The residue to notice first on this target is a histidine that shares its patch with phenylalanines and a methionine. It is a greasy neighborhood with one polar, ring-shaped side chain in the middle, and charged and polar residues stand around the edge. The protein is the glucose transporter subunit IIA of the PTS system, from Eubacteriales, a family that passes phosphate along through a histidine during sugar uptake.

The target's sequence: MGKPIAFCLYLGYNAGKELPLKGGSPMAVPSVFASPVSGSVLPLSQCEDPCFAQGRMGRGVLLLPSTHTLLAPADAQVYFAFSTGHAVGLQTSLGEQFILHVGLDTHRLQGRGFQLHVSRGDMVARGEPLLTFDPTILTQSGFSLAMPMVFCNCAQRRLRILKLGMVAAGEDLVMLY

The starting binder, a minibinder of 63 residues: MSEVIEKMKELLEELKKDPGRDPEFYFTIIFELAKEVETEEEKEQFLSLLRQILDVFEESAKQ

Predicted starting complex, target first:
Amino acid sequence: MGKPIAFCLYLGYNAGKELPLKGGSPMAVPSVFASPVSGSVLPLSQCEDPCFAQGRMGRGVLLLPSTHTLLAPADAQVYFAFSTGHAVGLQTSLGEQFILHVGLDTHRLQGRGFQLHVSRGDMVARGEPLLTFDPTILTQSGFSLAMPMVFCNCAQRRLRILKLGMVAAGEDLVMLY
Amino acid sequence: MSEVIEKMKELLEELKKDPGRDPEFYFTIIFELAKEVETEEEKEQFLSLLRQILDVFEESAKQ
């Protein structure tokens, strides 16, 4: 079946391959990532968990969700999905690897309040549902709803937050270039 | 020298020996190790090792 991947390949250098970056080259392809939820956008440094706030898992943004089904920020492959459903890792065709983590320390819920819509290895399109969480179960159990979105292997890229304050699910949020 | 970095290196070596193992096992440990990172040098080394672990997962995910 024809997939949107052909569009990306059509625009790429040496169709079907990642574009190599040469030192100082303007040939780098910018990547745009949508917000997985509606809610508030805050600097990642404001996260209560220093693992995220101090960039130990990479740079990114912090979301305070008002919706509860995470949508894929970009066309990607699911690298991993915790069986407990509280976090997923995605990789784009350009090799950008990022993690969507619902709440803080929410692995301790052991799956309560989470439902995965994807499995490891799945290809997802931007806007496709990844997982749903129940905010009442999280808050009644004493967990934050704060949602770090972190890019784990993009230290050499520039990261721009395109929207501060309120964002709608599916709206452009982060650009890597 | 750093205990957290030594544990990350051991985790990467274990993964290389059995690259088909479920990534969930590794990420459970990685998130716990991230709590022990203290210095900017440790953070840089941690992220470099995380990149290498993710590369192994990428290879496995193409199967």

The histidine is H101, and its greasy neighbors include F52, M57, F80, F82 and I99. The polar edge includes D49, R56, S83, Q91, D105 and R120. The binder is built from three helices, and helices 2 and 3 make the contacts. In helix 2, binder F31 packs against F52, M57, F82 and H101, F27 covers F80, F82 and I99, and E24 hydrogen-bonds to S83. In helix 3, L47 meets M57 and L54 reaches Q97 and C152.

Structures and binding changes alike are a computer model's predictions, not observations. Each candidate below is compared with the reference, the best design so far.

### Candidate 1: E36->K + L50->N

Is E36->K + L50->N deleterious to binding of the target? Yes, deleterious, and the predicted loss is large, so the reference stays as it is. E36, in helix 2, only grazes the target's R56, and L50, in helix 3, lies lightly against M57 and C152. With both swaps in place the model no longer settles on a placement it trusts. One likely factor is polarity, since asparagine offers M57 an amide where leucine offered grease. Lysine also puts a positive charge near the positive R56. The two swaps come together, so neither can be blamed alone.

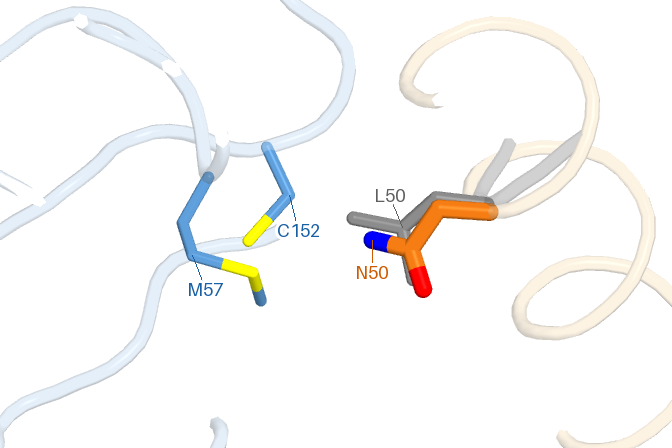
The L50->N swap laid onto the reference pose, with the old side chain gray, the new one orange and target residues M57 and C152 blue. These views use one predicted model apiece and draw its polar contacts as dashes; some don't hold up in repeat predictions, and the text doesn't count them.

### Candidate 2: K9->R + F27->L + E58->A

Could you kindly advise me whether K9->R + F27->L + E58->A weakens or strengthens the grip of this binder on the target? It strengthens it, according to the model, and all three swaps carry forward into a new reference. Position 9, in helix 1, has no steady contact with the target before or after. In helix 2, L27 still covers F80 and F82 but lets go of I99. In helix 3, E58 gives up its hydrogen bond to Q91, and A58 rests on Y79 instead. Nearby, the binder's D55 gains a hydrogen bond to Q97, and the backbone of F57 gains one to R120, while F57 loses its packing on Y79. The contacts shift in both directions, so they don't show which swap helps.

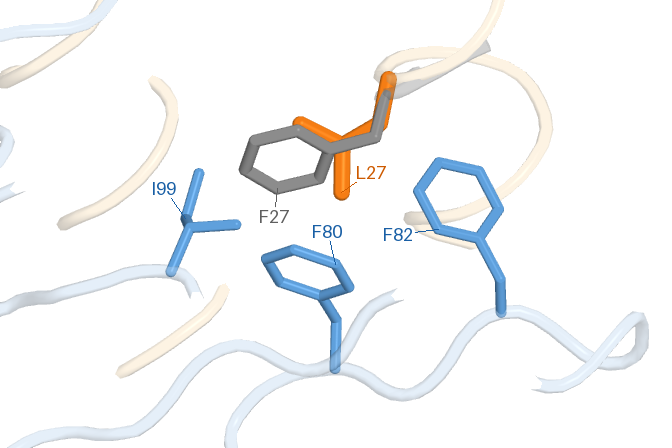
The F27->L swap beside target residues F80, F82 and I99.

### Candidate 3: F57->L

What is the expected binding outcome of F57->L? Probably improved binding, and L57 joins the reference. This residue sits in helix 3, where its backbone hydrogen-bonds to the target's R120. That bond is the same before and after, as it doesn't depend on the side chain. Leucine is smaller than phenylalanine and has no aromatic ring, but the contacts don't explain why that should help. What the prediction does suggest is that an aromatic ring isn't needed here.

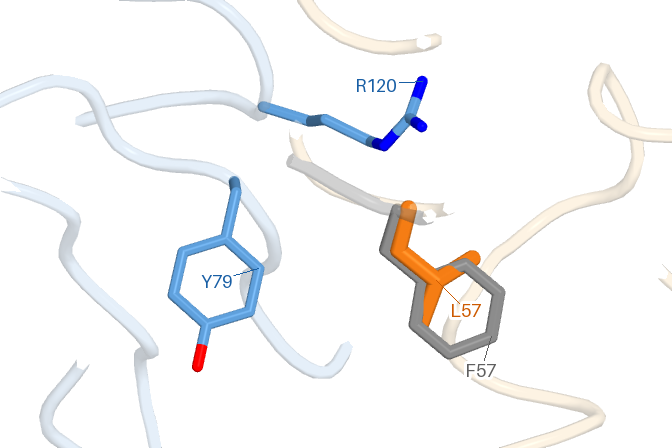
The F57->L swap beside target residues Y79 and R120.

### Candidate 4: L47->I

i'm worried L47->I might wreck binding. should i be? Yes, binding is predicted to worsen by a wide margin, and L47 stays. In helix 3 of the reference, L47 packs against the target's R56 and M57. Isoleucine has the same number of atoms and is just as greasy, yet the model loses its confident placement of the binder. Since size and polarity hardly change, the likeliest difference is shape: isoleucine branches closer to the backbone, which may spoil the fit against M57.

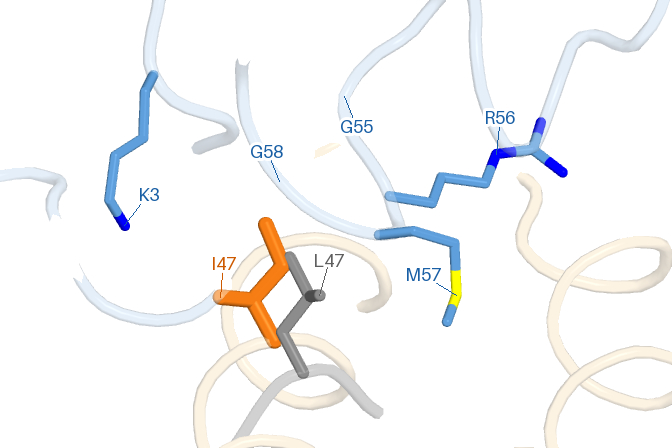
The L47->I swap beside target residues K3, G55, R56, M57 and G58.

### Candidate 5: A58->V

Is A58->V deleterious to binding of the target? Yes, and the predicted damage is large, so alanine remains. A58, in helix 3, rests on the target's Y79. Valine adds only a little greasy bulk, but no trustworthy pose comes out. Crowding is a tempting explanation, but size alone can't be the whole story, because the starting design carries the larger glutamate at this position. The contacts leave this one unexplained.

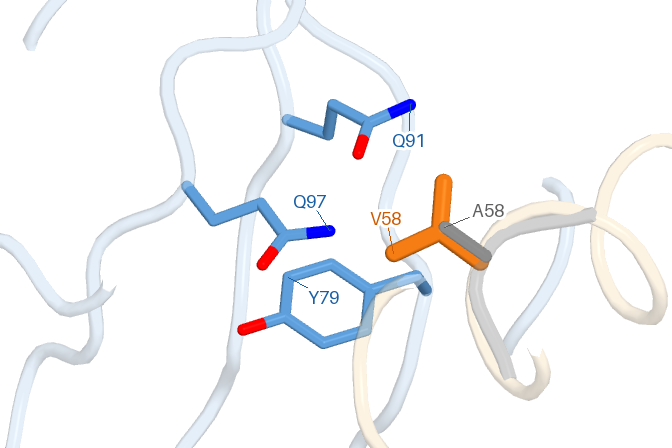
The A58->V swap laid onto the reference pose, beside target residues Y79, Q91 and Q97.

### Candidate 6: E24->K + R51->V + S60->A

Could you kindly advise me whether E24->K + R51->V + S60->A weakens or strengthens the grip of this binder on the target? It weakens it, and heavily, by the model's estimate, so none of the three is kept. E24 sits in helix 2, where it packs on F82 and S83 and hydrogen-bonds to S83, including its backbone. In helix 3, R51 packs on N153 and S60 grazes R120. The model can't place the changed binder with confidence. Lysine reverses the charge of glutamate, which probably upsets the bonding at S83, but the other two swaps may share the blame.

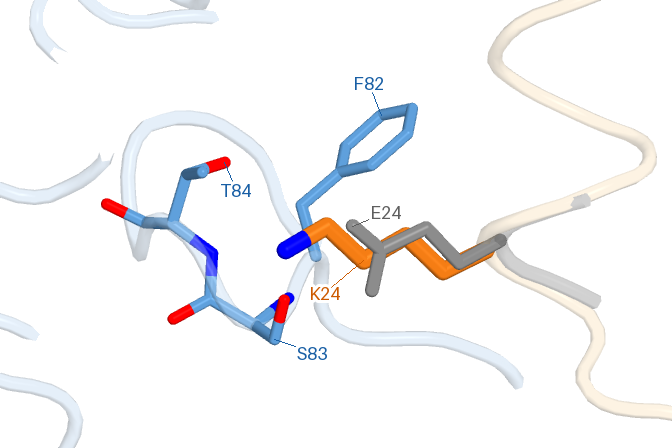
The E24->K swap laid onto the reference pose, beside target residues F82, S83 and T84.

### Candidate 7: E24->M + L54->M + A58->S

What is the expected binding outcome of E24->M + L54->M + A58->S? Probably diminished binding, by a large step, and the reference is unchanged. E24 again starts with its hydrogen bonds to S83. L54, in helix 3, packs on Y79 and C152, and its backbone bonds to Q97, while A58 rests on Y79. No reliable pose survives the three swaps. Methionine at 24 can't replace the hydrogen bonds of a charged carboxylate, which is a plausible cause, though the changes beside Y79 can't be ruled out.

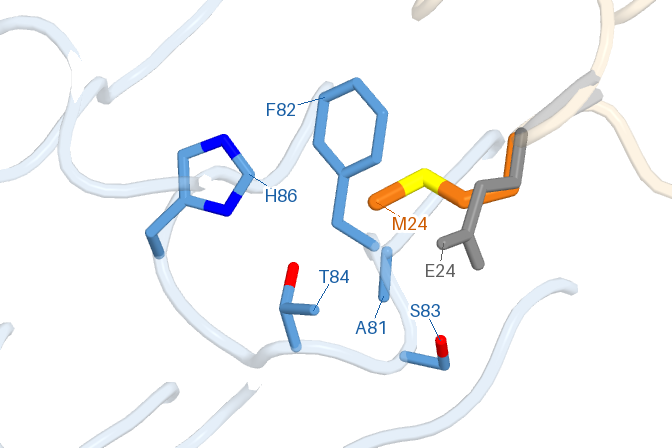
The E24->M swap laid onto the reference pose, beside target residues A81, F82, S83, T84 and H86.

### Candidate 8: K35->A

i'm worried K35->A might wreck binding. should i be? Yes, binding is predicted to worsen, though less drastically than in a collapse, and K35 stays. Near the end of helix 2, K35 packs on the target's C51. A35 loses that packing and instead makes a hydrogen bond from its backbone to R56. Over in helix 3, L47 also lets go of R56. Alanine is probably just too short to cover C51.

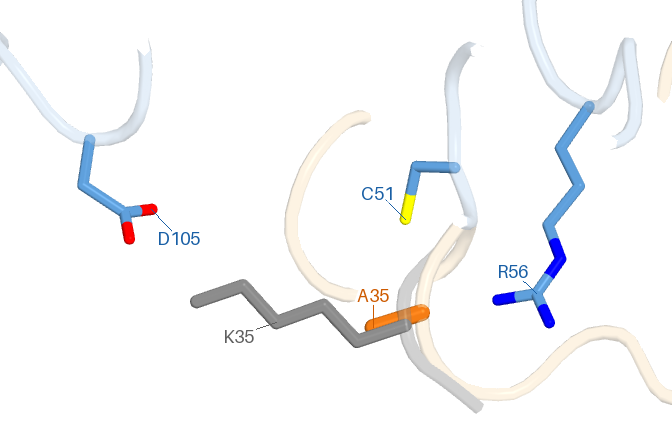
The K35->A swap beside target residues C51, R56 and D105.

### Candidate 9: F46->Y + A61->F

Is F46->Y + A61->F deleterious to binding of the target? Yes, deleterious, with a large predicted drop, so both positions keep their old residues. Both are in helix 3. F46 lies lightly against R56 and M57, and A61 packs on Y79 and R120. The pair leaves the model without a dependable pose. Phenylalanine is far bulkier than alanine, so crowding around Y79 is a reasonable suspicion, but tyrosine's added hydroxyl near M57 could matter too.

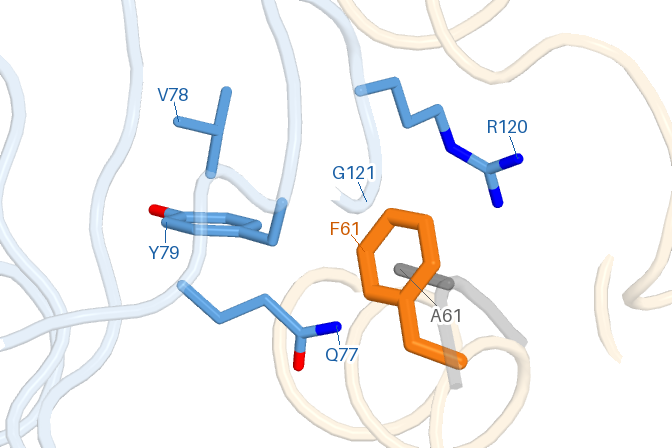
The A61->F swap beside target residues Q77, V78, Y79, R120 and G121.

### Candidate 10: A34->I + F46->Y

Could you kindly advise me whether A34->I + F46->Y weakens or strengthens the grip of this binder on the target? It weakens it considerably, the model predicts, and the reference holds. A34, in helix 2, packs on the target's C51 while its backbone hydrogen-bonds to R56. F46 is the same light contact with R56 and M57 as before. Again no pose earns the model's confidence. Isoleucine is much larger than alanine and may not fit against C51, but the partner swap keeps that from being certain.

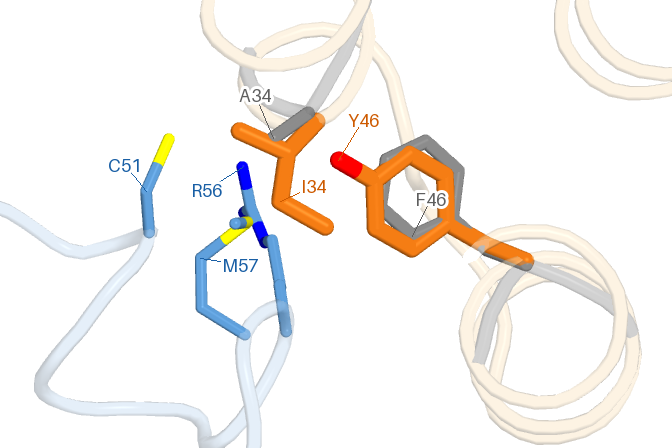
The A34->I and F46->Y swaps laid onto the reference pose, beside target residues C51, R56 and M57.

### Candidate 11: L27->V + F31->M + A34->N

What is the expected binding outcome of L27->V + F31->M + A34->N? Probably much diminished binding, so all three swaps are dropped. They all fall in helix 2. L27 covers F80 and F82, F31 packs on F52, M57, F82 and H101, and A34 sits on C51. The model finds no placement it can stand behind. Replacing F31 removes the aromatic ring that touches the most target residues of the three, a likely cost, but the trio can't be separated.

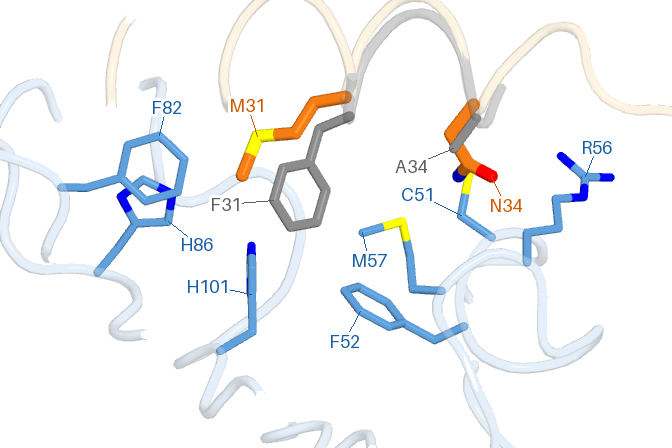
The F31->M and A34->N swaps laid onto the reference pose, beside target residues C51, F52, R56, M57, F82, H86 and H101.

### Candidate 12: A34->P

i'm worried A34->P might wreck binding. should i be? Yes, binding is predicted to worsen severely, and A34 stays. This time there is a pose to read. The backbone bond from position 34 to R56 survives, but the packing on C51 goes. The binder's K35 picks up a salt bridge with D49, and F46 packs on M57. Against that, V37 and L54 lose their backbone bonds to R56 and Q97, and K43 no longer packs on R56. Proline's rigid ring is a poor guest inside a helix, which may be why contacts well away from it shift.

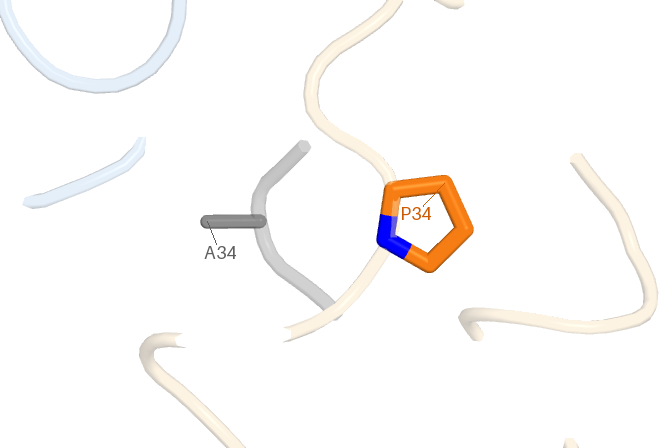
The A34->P swap, with the old binder laid onto the new pose; no target residue is close enough to be drawn.

### Candidate 13: E24->D + L50->R + A61->G

Is E24->D + L50->R + A61->G deleterious to binding of the target? Yes, strongly so in the prediction, and the reference keeps all three of its residues. E24 holds S83, L50 packs on M57, and A61 packs on Y79 and R120. No confident arrangement remains after the swaps. Aspartate keeps the charge of glutamate but is shorter, so it may not reach S83 as well. Arginine also puts a charge against greasy M57. Either could contribute, as could the loss of A61's small side chain.

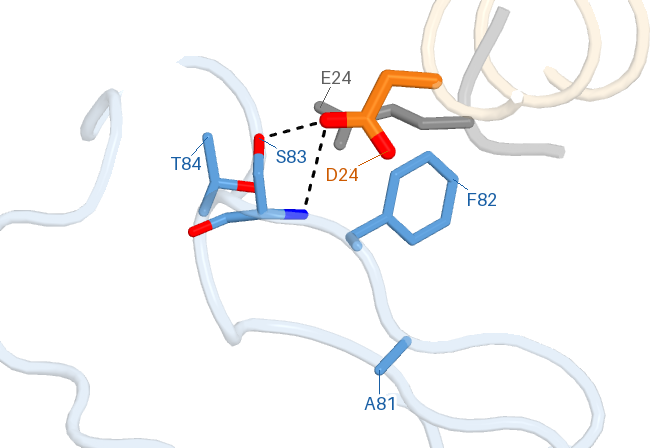
The E24->D swap beside target residues A81, F82, S83 and T84.

### Candidate 14: A61->L

Could you kindly advise me whether A61->L weakens or strengthens the grip of this binder on the target? It weakens it, with a large predicted loss, and A61 remains. Near the end of helix 3, L61 keeps the alanine's packing on Y79 and R120 and even adds Q77. Meanwhile A58 loses its hold on Y79. By contacts alone the trade looks roughly even, so they don't account for so large a drop. The extra bulk may push the helix into a less favorable position.

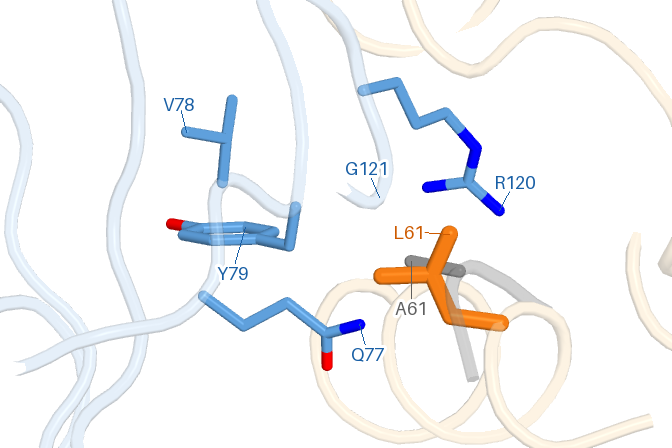
The A61->L swap beside target residues Q77, V78, Y79, R120 and G121.

### Candidate 15: E24->T + A61->E

What is the expected binding outcome of E24->T + A61->E? Probably far weaker binding, so neither swap is adopted. E24 brings its packing on F82 and its hydrogen bonds to S83, and A61 its packing on Y79 and R120. The model has no firm pose to offer for the pair. Threonine can still hydrogen-bond, but it is shorter than glutamate and uncharged, so it probably can't do the same job at S83. Glutamate at 61 might have been expected to suit the positive R120, but no such benefit shows in the combined result.

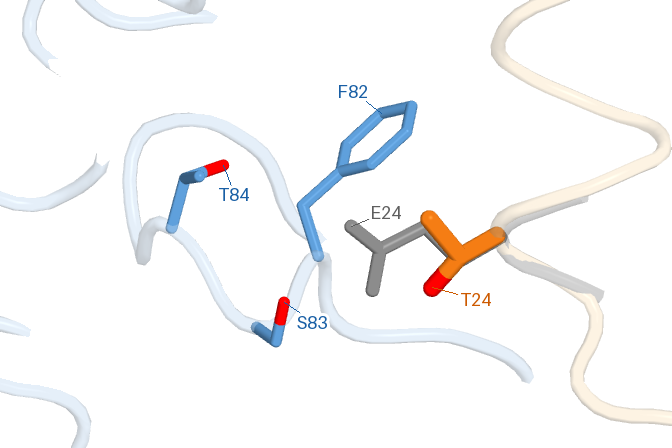
The E24->T swap laid onto the reference pose, beside target residues F82, S83 and T84.

### Candidate 16: L27->M

i'm worried L27->M might wreck binding. should i be? No, it should enhance it, and M27 becomes part of the reference. In helix 2, leucine packs on the target's F80 and F82, and methionine packs on the same two rings. The list of contacts is identical, so it doesn't explain the gain. A fair guess is that methionine's longer, flexible and still greasy chain lies better against the two phenylalanines.

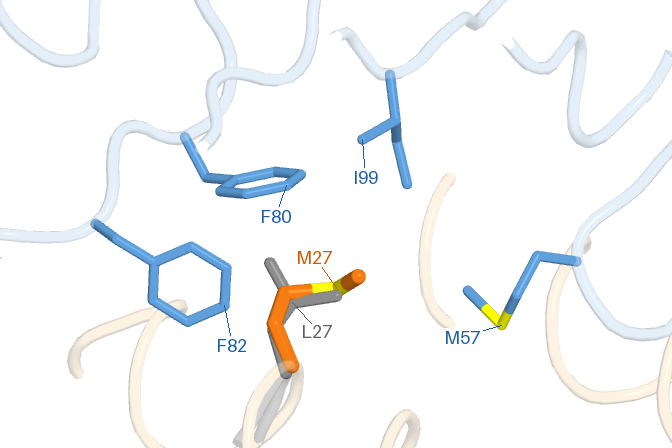
The L27->M swap beside target residues M57, F80, F82 and I99.

### Candidate 17: L47->V

Is L47->V deleterious to binding of the target? Yes, it is predicted to be worse, though not disastrously, so L47 stays again. In helix 3, leucine packs on M57, while valine packs on R56 instead. Elsewhere the binder's S60 gains a hydrogen bond to R120, which evidently doesn't make up the difference. Valine is shorter and probably can't cover M57 as leucine does.

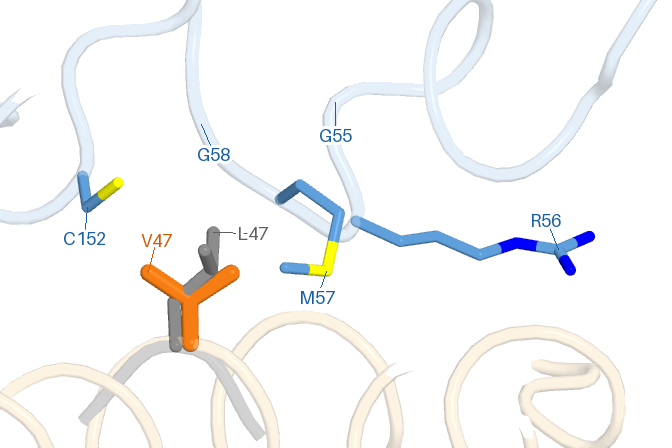
The L47->V swap beside target residues G55, R56, M57, G58 and C152.

### Candidate 18: M27->D + L54->M + A61->Y

Could you kindly advise me whether M27->D + L54->M + A61->Y weakens or strengthens the grip of this binder on the target? It weakens it, by a wide predicted margin, and the reference is untouched. M27 packs on F80 and F82. L54 packs on Y79 and C152, with a backbone bond to Q97, and A61 packs on Y79 and R120, with a backbone bond to Q77. The model can't commit to a pose for the triple swap. Aspartate sets a negative charge against two greasy rings, a likely problem, though the bulky tyrosine at 61 may add its own.

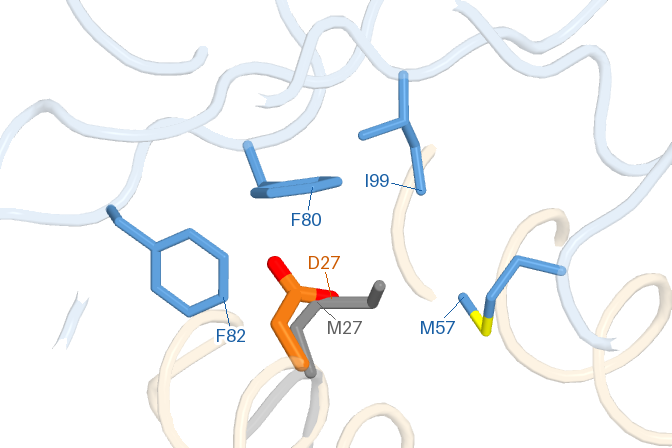
The M27->D swap laid onto the reference pose, beside target residues M57, F80, F82 and I99.

### Candidate 19: K35->Y + L54->I

What is the expected binding outcome of K35->Y + L54->I? Probably improved binding, and both swaps enter the reference. In helix 2, Y35 keeps the packing on C51 and the backbone bond to R56, and adds packing and a hydrogen bond to D49. In helix 3, I54 keeps Y79 and C152 and now packs on Q97, though its backbone bond there is gone. F31 also reaches I99, L50 reaches C152, and S60 bonds to R120, while A58 and A61 leave Y79. Tyrosine pairs an aromatic ring with a hydroxyl, which probably suits C51 next to D49, but the two swaps aren't tested apart.

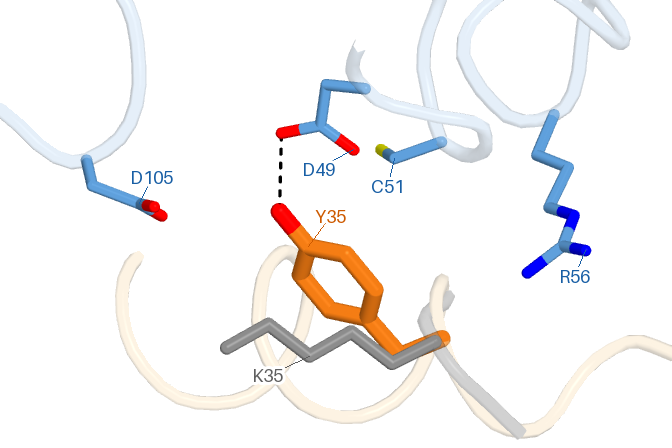
The K35->Y swap beside target residues D49, C51, R56 and D105.

This last reference is the best design overall, and it is predicted to bind far better than the starting one.

The final binder: MSEVIEKMRELLEELKKDPGRDPEFYMTIIFELAYEVETEEEKEQFLSLLRQIIDVLAESAKQ

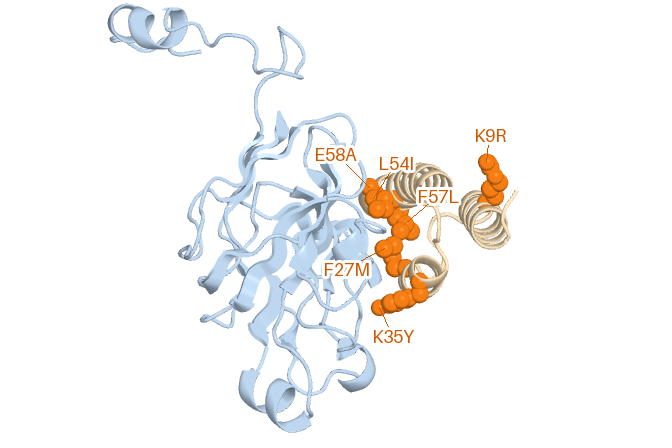
The whole final complex, with the target pale blue, the binder pale orange and the side chains that differ from the start shown as orange spheres.

### What this target wants from a binder

The predictions favor a greasy center. F31 belongs over F52, M57, F82 and H101, and its one replacement, methionine, fails in company. Position 27 wants a flexible, greasy side chain over F80 and F82: methionine is predicted to beat leucine, while valine and aspartate appear only in failing combinations. Position 47 wants leucine against M57, since valine and isoleucine each do worse alone. Leucine at 50 looks worth keeping, as both polar replacements fall in losing groups.

At the edge, keep glutamate at 24 for S83. Lysine, methionine, aspartate and threonine all lose there, though always alongside other swaps. At 35, alanine is too little, and tyrosine, which reaches C51 and D49, looks best, with the credit shared with isoleucine at 54.

Small residues suit 34, 58 and 61. Proline at 34, valine at 58 and leucine at 61 each cost a great deal alone, although the starting design does carry a glutamate at 58. Leucine is favored over phenylalanine at 57.

What to avoid, then, is charge against the phenylalanines and M57, proline within helix 2, and added bulk where helix 3 passes Y79 and R120.